Substitutions in a Minibinder Directed at TusB

The target is the sulfurtransferase complex subunit TusB from Oceanospirillaceae.

Target sequence: MSLHTLNKAPSGSSAIQDCLSALQAGDALLLIEDGVYAALDAYSPLFQHAESLAVDCYVLSADTDARGLSTLNPLFKAATYSTFVELSCQHHPVVSWA

Starting binder sequence: SLDKLIEKIEEYYKSPEILGALKKVYKKIVQDPSKSEEEKREIVKNVSDAVFNFIDRRVSKNIPVTEEEKKLAKENFDKEMEKLYEEVKKNN

The predicted pose of the binder on its target:
């Protein structure tokens, strides 16, 4: 189904709420840029619904590394640029939440 | 400028990681016996749209361009991705 990319931090935008409400079973979620902050433990309660839908959740390691983030919510699998390209082939449409 | 945007997008997707991933994905598409050529080209276009949007958001912050220039950069990127797909198809 769809690949959702989120590039806005949860504290400064409603984009995360819109993204989460649009998730459906079979979707994938990839956190990129400032969206990687949503993978911090403090935000783990936001992803209860995504977990119940078994959405495949990823966080781009290039962006977590650039921001010095470590010890993230284990729901999010580390993704590379290669992971993104593969996901964009496996899922359609690709929806950007900016 | 348009030329600068095209140059930066090219630098990005020609990195070994991204280019390798594109070739790998295109090879899988070419070899999938369950899909018609029309379906395969639709997938290639969808990948191109996603990859362009991803790269553009990262590089264009520092490159002022008009909406028309952005459209031209997208058209150029799509042509390059079609060339890459055809190259992979011929070699497989």
């Amino acid at each position: 189904m769809s690949l959702h990319t989120l590039n806005k931090a949860p504290s400064g935008s409603s984009a995360i709420q819109d993204c989460l409400s649009a998730l459906q079973a079979g979707d994938a979620l990839l956190l990129i840029e400032d969206g990687v902050y949503a993978a911090l433990d403090a935000y783990s309660p936001l992803f209860q619904h995504a977990e119940s839908l078994a959405v495949d959740c990823y966080v781009l390691s290039a962006d977590t590394d650039a921001r010095g983030l470590s010890t993230l919510n284990p729901l999010f699998k580390a993704a590379t640029y290669s992971t993104f390209v593969e996901l964009s082939c496996q899922h359609h449409p690709v929806v950007s939440w900016a | 400028s348009l030329d600068k945007l095209i140059e930066k997008i090219e630098e990005y997707y020609k990195s070994p990681e991204i280019l390798g991933a594109l070739k790998k994905v295109y090879k899988k598409i070419v070899q999938d016996p369950s899909k018609s050529e029309e379906e395969k080209r639709e997938i290639v276009k969808n990948v191109s749209d996603a990859v362009f949007n991803f790269i553009d958001r990262r590089v264009s912050k520092n490159i002022p361009v008009t909406e028309e220039e952005k459209k031209l950069a997208k058209e150029n990127f799509d042509k390059e991705m079609e060339k890459l797909y055809e190259e992979v198809k011929k070699n497989n």

All structures and outcomes below are predictions from a structural model, plausible but untested by experiment.

1. V47T leaves computed binding essentially unchanged. In binder helix 3, valine rests against target C89, whereas threonine only grazes V85, S88 and C89. The similar size of the two side chains may explain the tolerance. The starting design remains the parent.

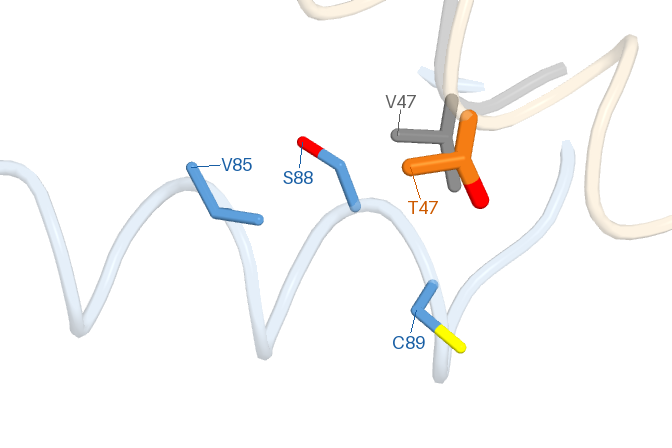
Binder substitution V47T near target V85, S88 and C89, with the old side chain gray, the new one orange and target residues blue. Here and below, any dashes link polar atoms that lie close in one sampled model; a bond that most other predictions lack is treated as absent in the text.

2. A21G + K24R + V47T is predicted to be tolerated, without displacing the parent. In helix 2, glycine gives up most of alanine's contact with target S82 and V85. Arginine keeps the salt bridge to target E86 and adds a hydrogen bond to S82. T47 again sits loosely, and binder E17 loses its hydrogen bond to target T80. Gains and losses may offset each other.

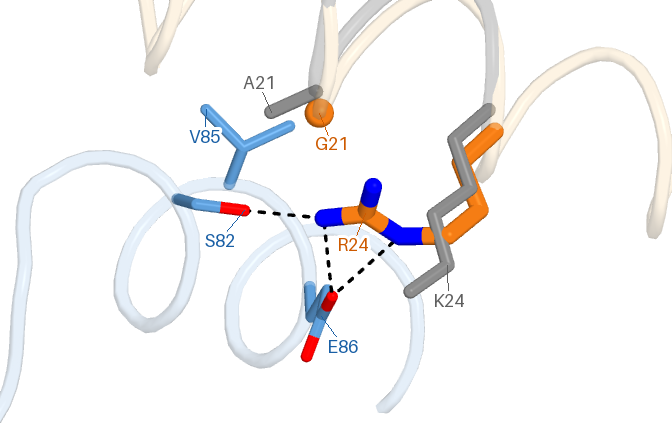
A21G and K24R beside target S82, V85 and E86.

3. E17R + R57F + R58T is predicted to bind far worse. In the parent, E17 hydrogen-bonds to target T80 and the backbone of Y81 and S82, R57 hydrogen-bonds to N7 and S96, and R58 forms salt bridges with E33 and D63. The candidate cannot be placed reliably on the target, so the loss cannot be traced to any one substitution.

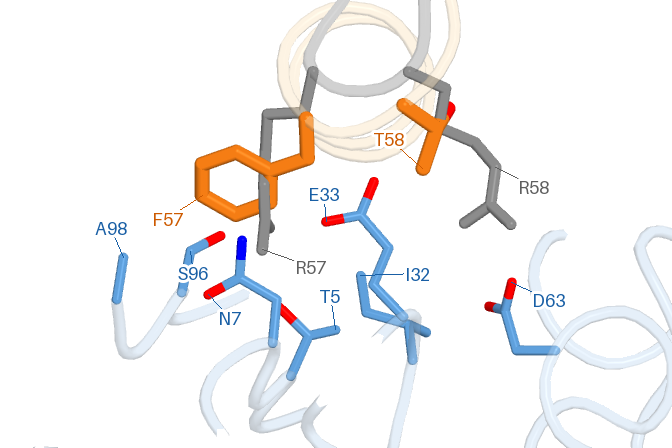
R57F and R58T near target N7, E33, D63 and S96.

4. Y12F + V47G + S48E is disfavored by the calculation. Phenylalanine in helix 1 touches target Y81 but lacks the hydroxyl that hydrogen-bonded to it. Glycine leaves little contact with target C89, and position 48 makes no lasting contact before or after. Binder I29 also loses target C89, and binder N53 its bond to S96. Thinner packing around C89 may contribute.

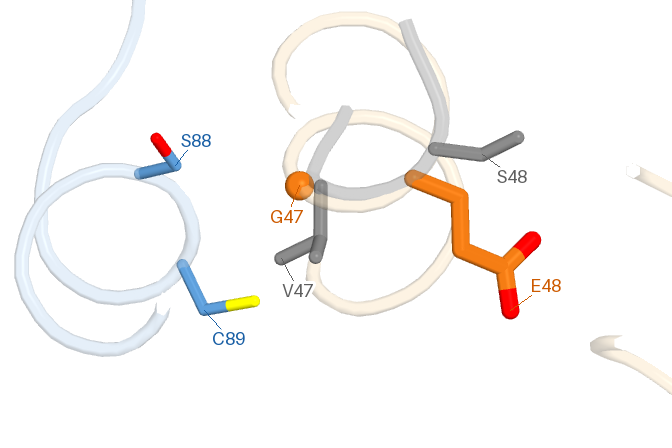
V47G and S48E, shown with target S88 and C89.

5. With Y12F + E17R + R58Q, computed binding goes down sharply. F12 again trades a hydrogen bond for packing against target Y81, while R17 abandons the glutamate's hydrogen bonds and merely brushes S82. Neutral Q58 hydrogen-bonds to target E33 but cannot form the salt bridges to E33 and D63. With the bond from binder N53 to target S96 also gone, the polar losses are widespread.

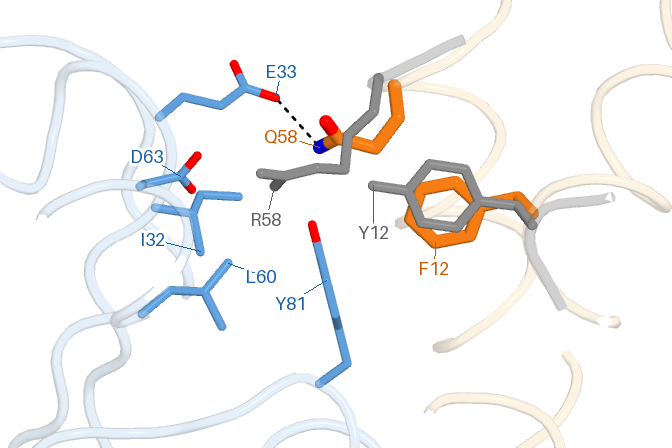
R58Q and Y12F near target E33, D63 and Y81.

6. L22V + V47M + F54I is strongly disfavored by the calculation. V22 still meets target V85, and M47 reaches both V85 and C89. In helix 3, however, F54 lay among target I32, L60, Y81 and F84, and isoleucine retains only I32 and F84. Other contacts shift in both directions, including a new salt bridge from binder R57 to target E33. An underfilled hydrophobic pocket is a plausible cause, though not an isolated one.

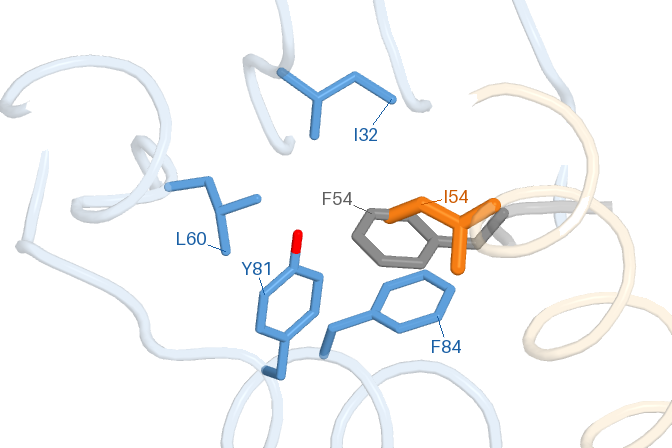
F54I among target I32, L60, Y81 and F84.

7. E17N + I43F + V47Y is predicted to be severely damaging, and no dependable bound arrangement emerges. Aromatic rings replace smaller side chains near target C89, which I43 skimmed and V47 pressed against. They may crowd that surface, but the simultaneous removal of the hydrogen-bonding glutamate at 17 could also be responsible.

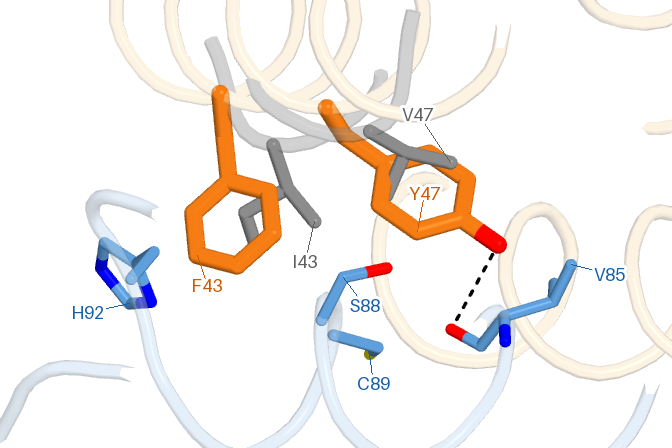
V47Y and I43F near target V85, S88, C89 and H92.

8. E17A + F54L + R57P is predicted to bind worse. Alanine loses the hydrogen bonds around target Y81, and leucine keeps I32, Y81 and F84 but misses L60. Proline gives up the bonds to target N7 and S96 and may distort helix 3. Binder A50 gains contact with target F84, while binder L22 and N53 lose their partners.

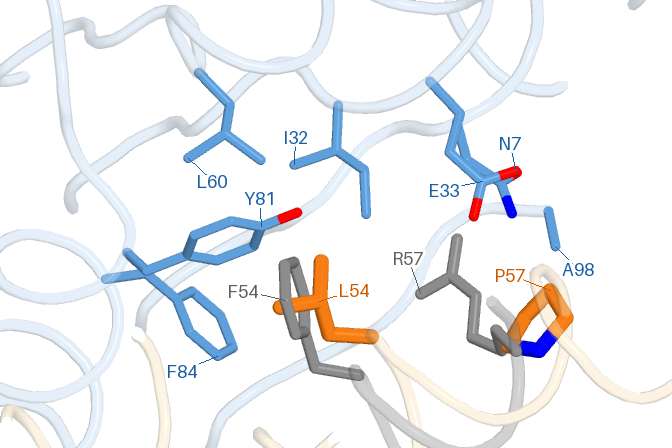
F54L and R57P near target N7, I32, L60, Y81 and F84.

9. For E17H + V51F + R58Q, computed binding goes down steeply, and the binder's placement is uncertain. The candidate removes both the glutamate that bonded around target Y81 and the arginine that paired with E33 and D63. It also puts a bulky ring in helix 3 where valine just reached target F84, V85 and S88. Any of these could contribute.

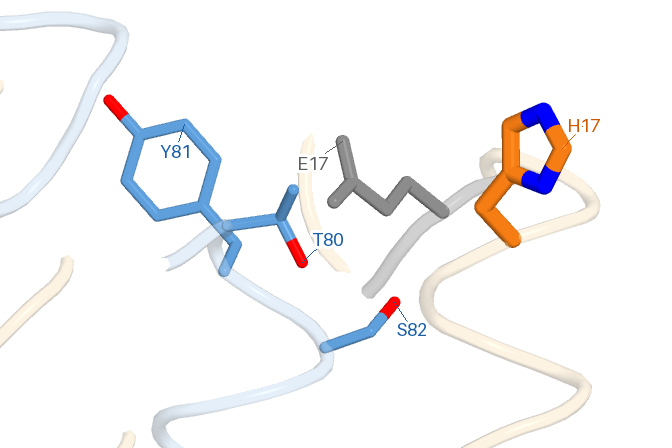
E17H beside target T80, Y81 and S82.

10. The calculation disfavors I18L + I29M + N46T. In helix 2, L18 meets target Y81 more loosely than isoleucine did, and M29 loses contact with C89. In helix 3, T46 stays against target H92 without asparagine's hydrogen bond. Binder E17 also loses its bonds to target T80 and Y81. New packing by binder I43 and V47 apparently does not compensate.

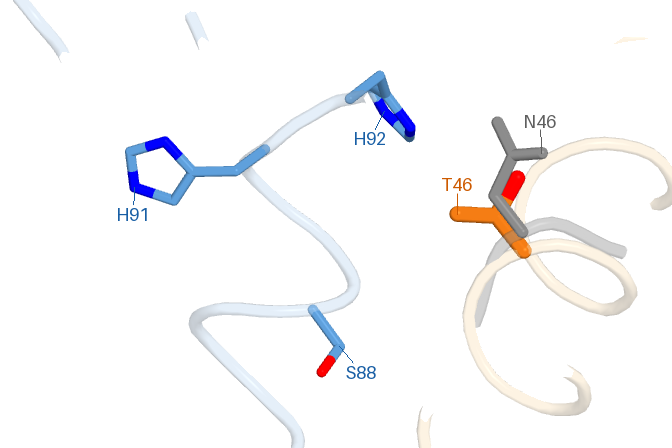
N46T near target S88, H91 and H92.

11. D3L + I43K + E69D is predicted to bind better and becomes the parent. Positions 3 and 69, in helices 1 and 4, make no persistent contact with the target in either form, and lysine at 43 grazes target C89 as isoleucine did. The only gain is packing of binder E17 against target S82, so the contacts offer little explanation.

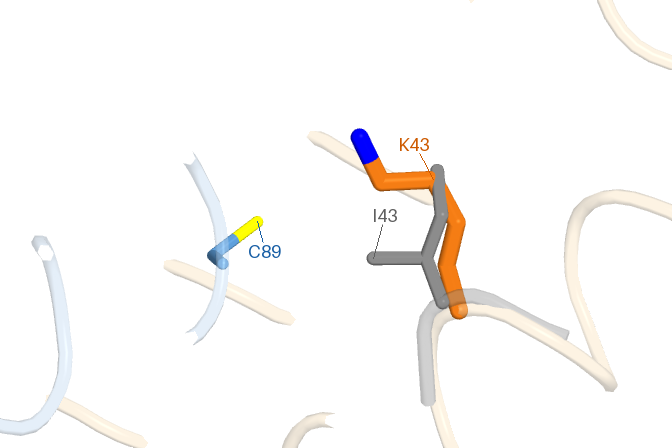
I43K beside target C89.

12. R57Q is predicted to be advantageous and is carried into the next parent. Glutamine in helix 3 keeps the hydrogen bond to target S96 and gives up the one to N7, while neighboring binder R58 gains packing against target E33. A smaller, neutral side chain that still reaches S96 may let R58 settle more closely. The bond to N7 appears dispensable.

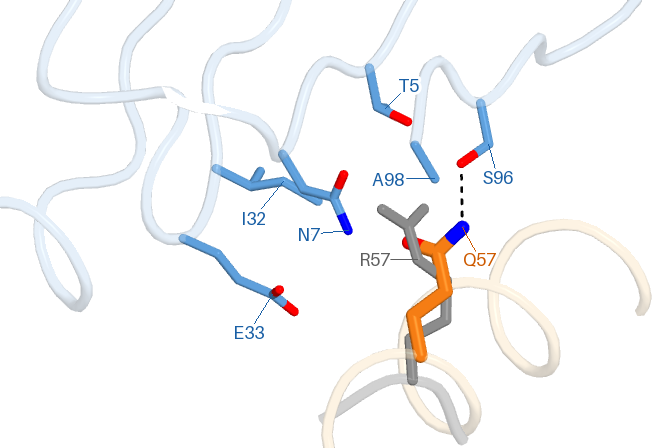
R57Q near target N7, E33 and S96.

13. V47T, now made in the updated parent, is again predicted to be tolerated and is not adopted. This time threonine preserves valine's contact with target C89. The site seems to accept a small branched side chain with or without a hydroxyl.

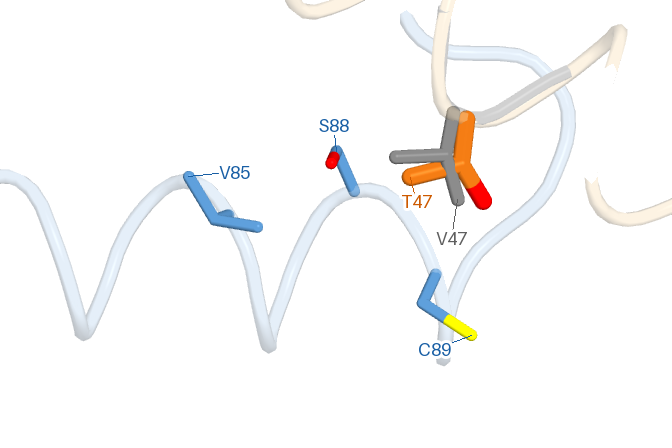
V47T next to target V85, S88 and C89.

14. A21L is predicted to bind much worse, leaving the model without a credible complex. The parent's alanine fits against target S82 and V85. Since glycine was accepted here in candidate 2, the likely explanation is that helix 2 approaches the target too closely to accommodate leucine.

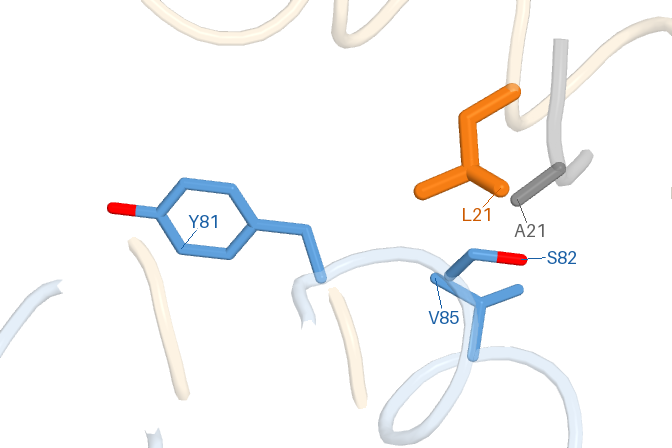
A21L facing target Y81, S82 and V85.

15. With L22F + F54L + Q57N, computed binding goes down. F22 makes only slight contact with target V85, L54 again misses L60, and the shorter N57 no longer bonds to S96. Binder R58 also loses its salt bridge to target E33. Binder N53 picks up S96, and A50 and V51 close onto target F84, but these gains seem insufficient.

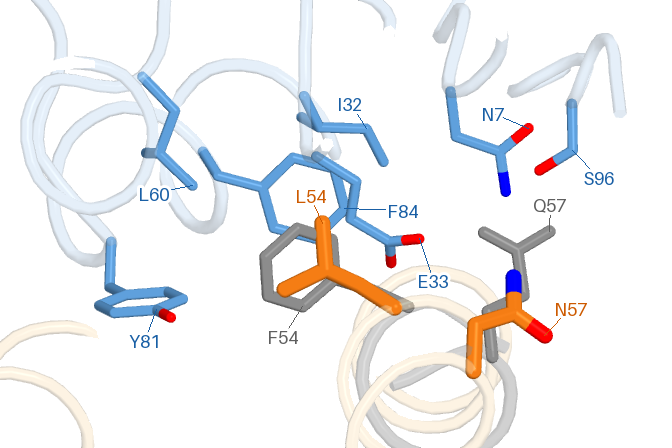
F54L and Q57N near target I32, L60, Y81, F84 and S96.

16. N46D is predicted to be neutral, and the parent is retained. Aspartate stays against target H92 but loses the hydrogen bond, while binder K43 gains one to the backbone of target C89. Either the exchange is even or the bond to H92 contributes little.

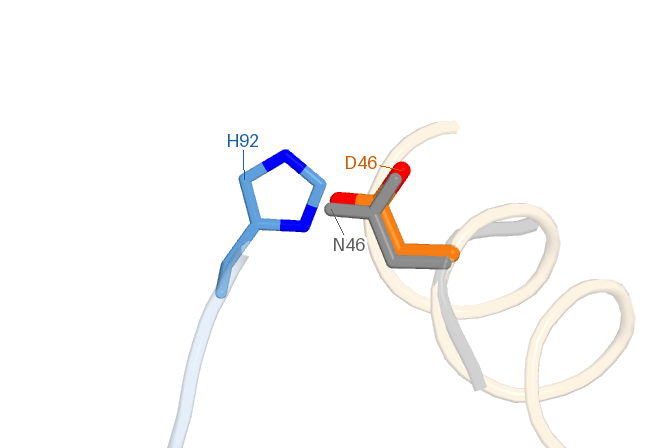
N46D beside target H92.

17. R58E is predicted to be highly damaging. Arginine in helix 3 lay against target E33 and formed salt bridges with E33 and D63. Glutamate removes those bridges and brings its own negative charge close to E33. This single substitution points to the importance of charge complementarity, consistent with the losses in candidates carrying uncharged residues here.

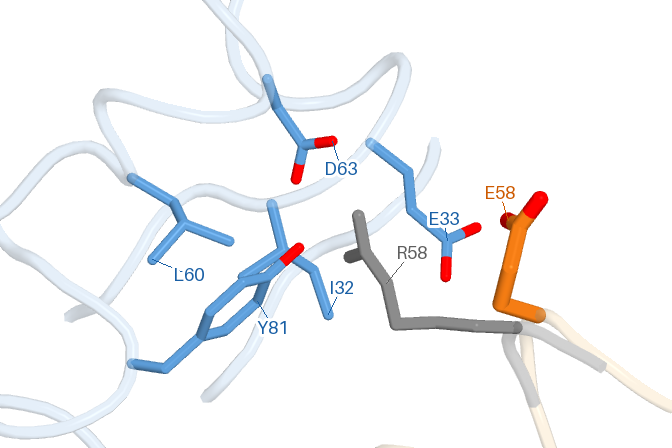
R58E near target E33 and D63.

18. K24R alone makes no appreciable difference to computed binding and is not kept. Arginine preserves the salt bridge to target E86 and adds a hydrogen bond to S82, as in candidate 2. Either basic residue seems adequate, and the extra bond brings no evident benefit.

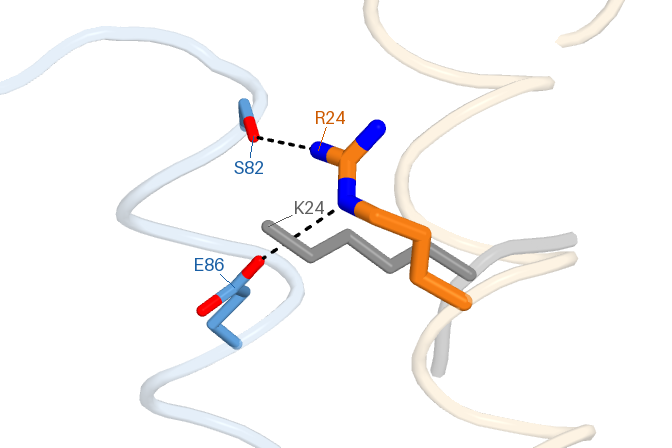
K24R beside target S82 and E86.

19. I18V + L22M + F54V is predicted to bind far worse. V18 and M22 maintain their respective contacts with target Y81 and V85. V54 keeps target I32 and F84 but loses L60 and Y81, although binder R58 now rests against Y81. The pattern resembles candidate 6 and again suggests an underfilled pocket, without isolating it.

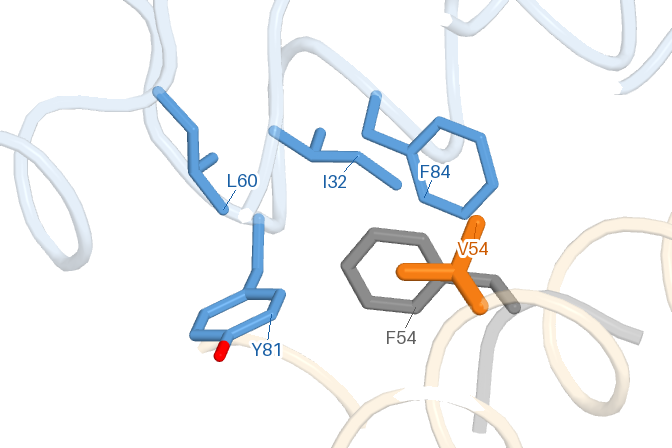
F54V among target I32, L60, Y81 and F84.

The best design is candidate 12, which carries D3L + I43K + R57Q + E69D and is predicted to bind better than the starting design, with a confidently modelled interface.

Final binder sequence: SLLKLIEKIEEYYKSPEILGALKKVYKKIVQDPSKSEEEKREKVKNVSDAVFNFIDQRVSKNIPVTEEDKKLAKENFDKEMEKLYEEVKKNN

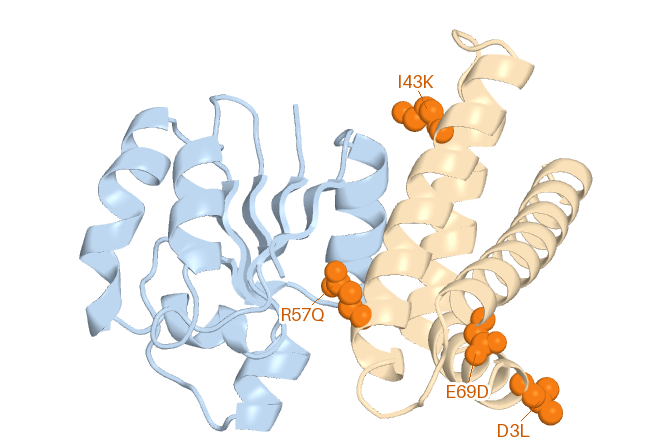
The whole final complex, with the target pale blue, the binder pale orange and side chains that differ from the start as orange spheres.

The predictions favor a binder that presents helices 2 and 3 to this target. Binder F54 fills the pocket formed by target I32, L60, Y81 and F84, and every candidate with a smaller residue there fares worse, though always alongside other substitutions. Binder I18, L22, V25, I29 and V47 cover target Y81, V85 and C89 with aliphatic side chains, joined by K43 at C89, while binder A50 meets target V94. Position 21 should stay small, and 47 suits valine or threonine.

Among polar contacts, the calculation favors positive charge facing the target's acidic residues: R58 at E33 and D63, supported by K61 at E33, and lysine or arginine at 24 opposite E86. Glutamine is preferred to arginine at 57, where it bonds to target S96, and asparagine or aspartate serves at 46 against target H92. The clearest things to avoid are negative charge at 58 and bulk at 21. Aromatic rings at 43, 47 and 51 and replacements of E17 are also suspect, but these appear only in combinations, and E17 is not among the final design's steady contacts.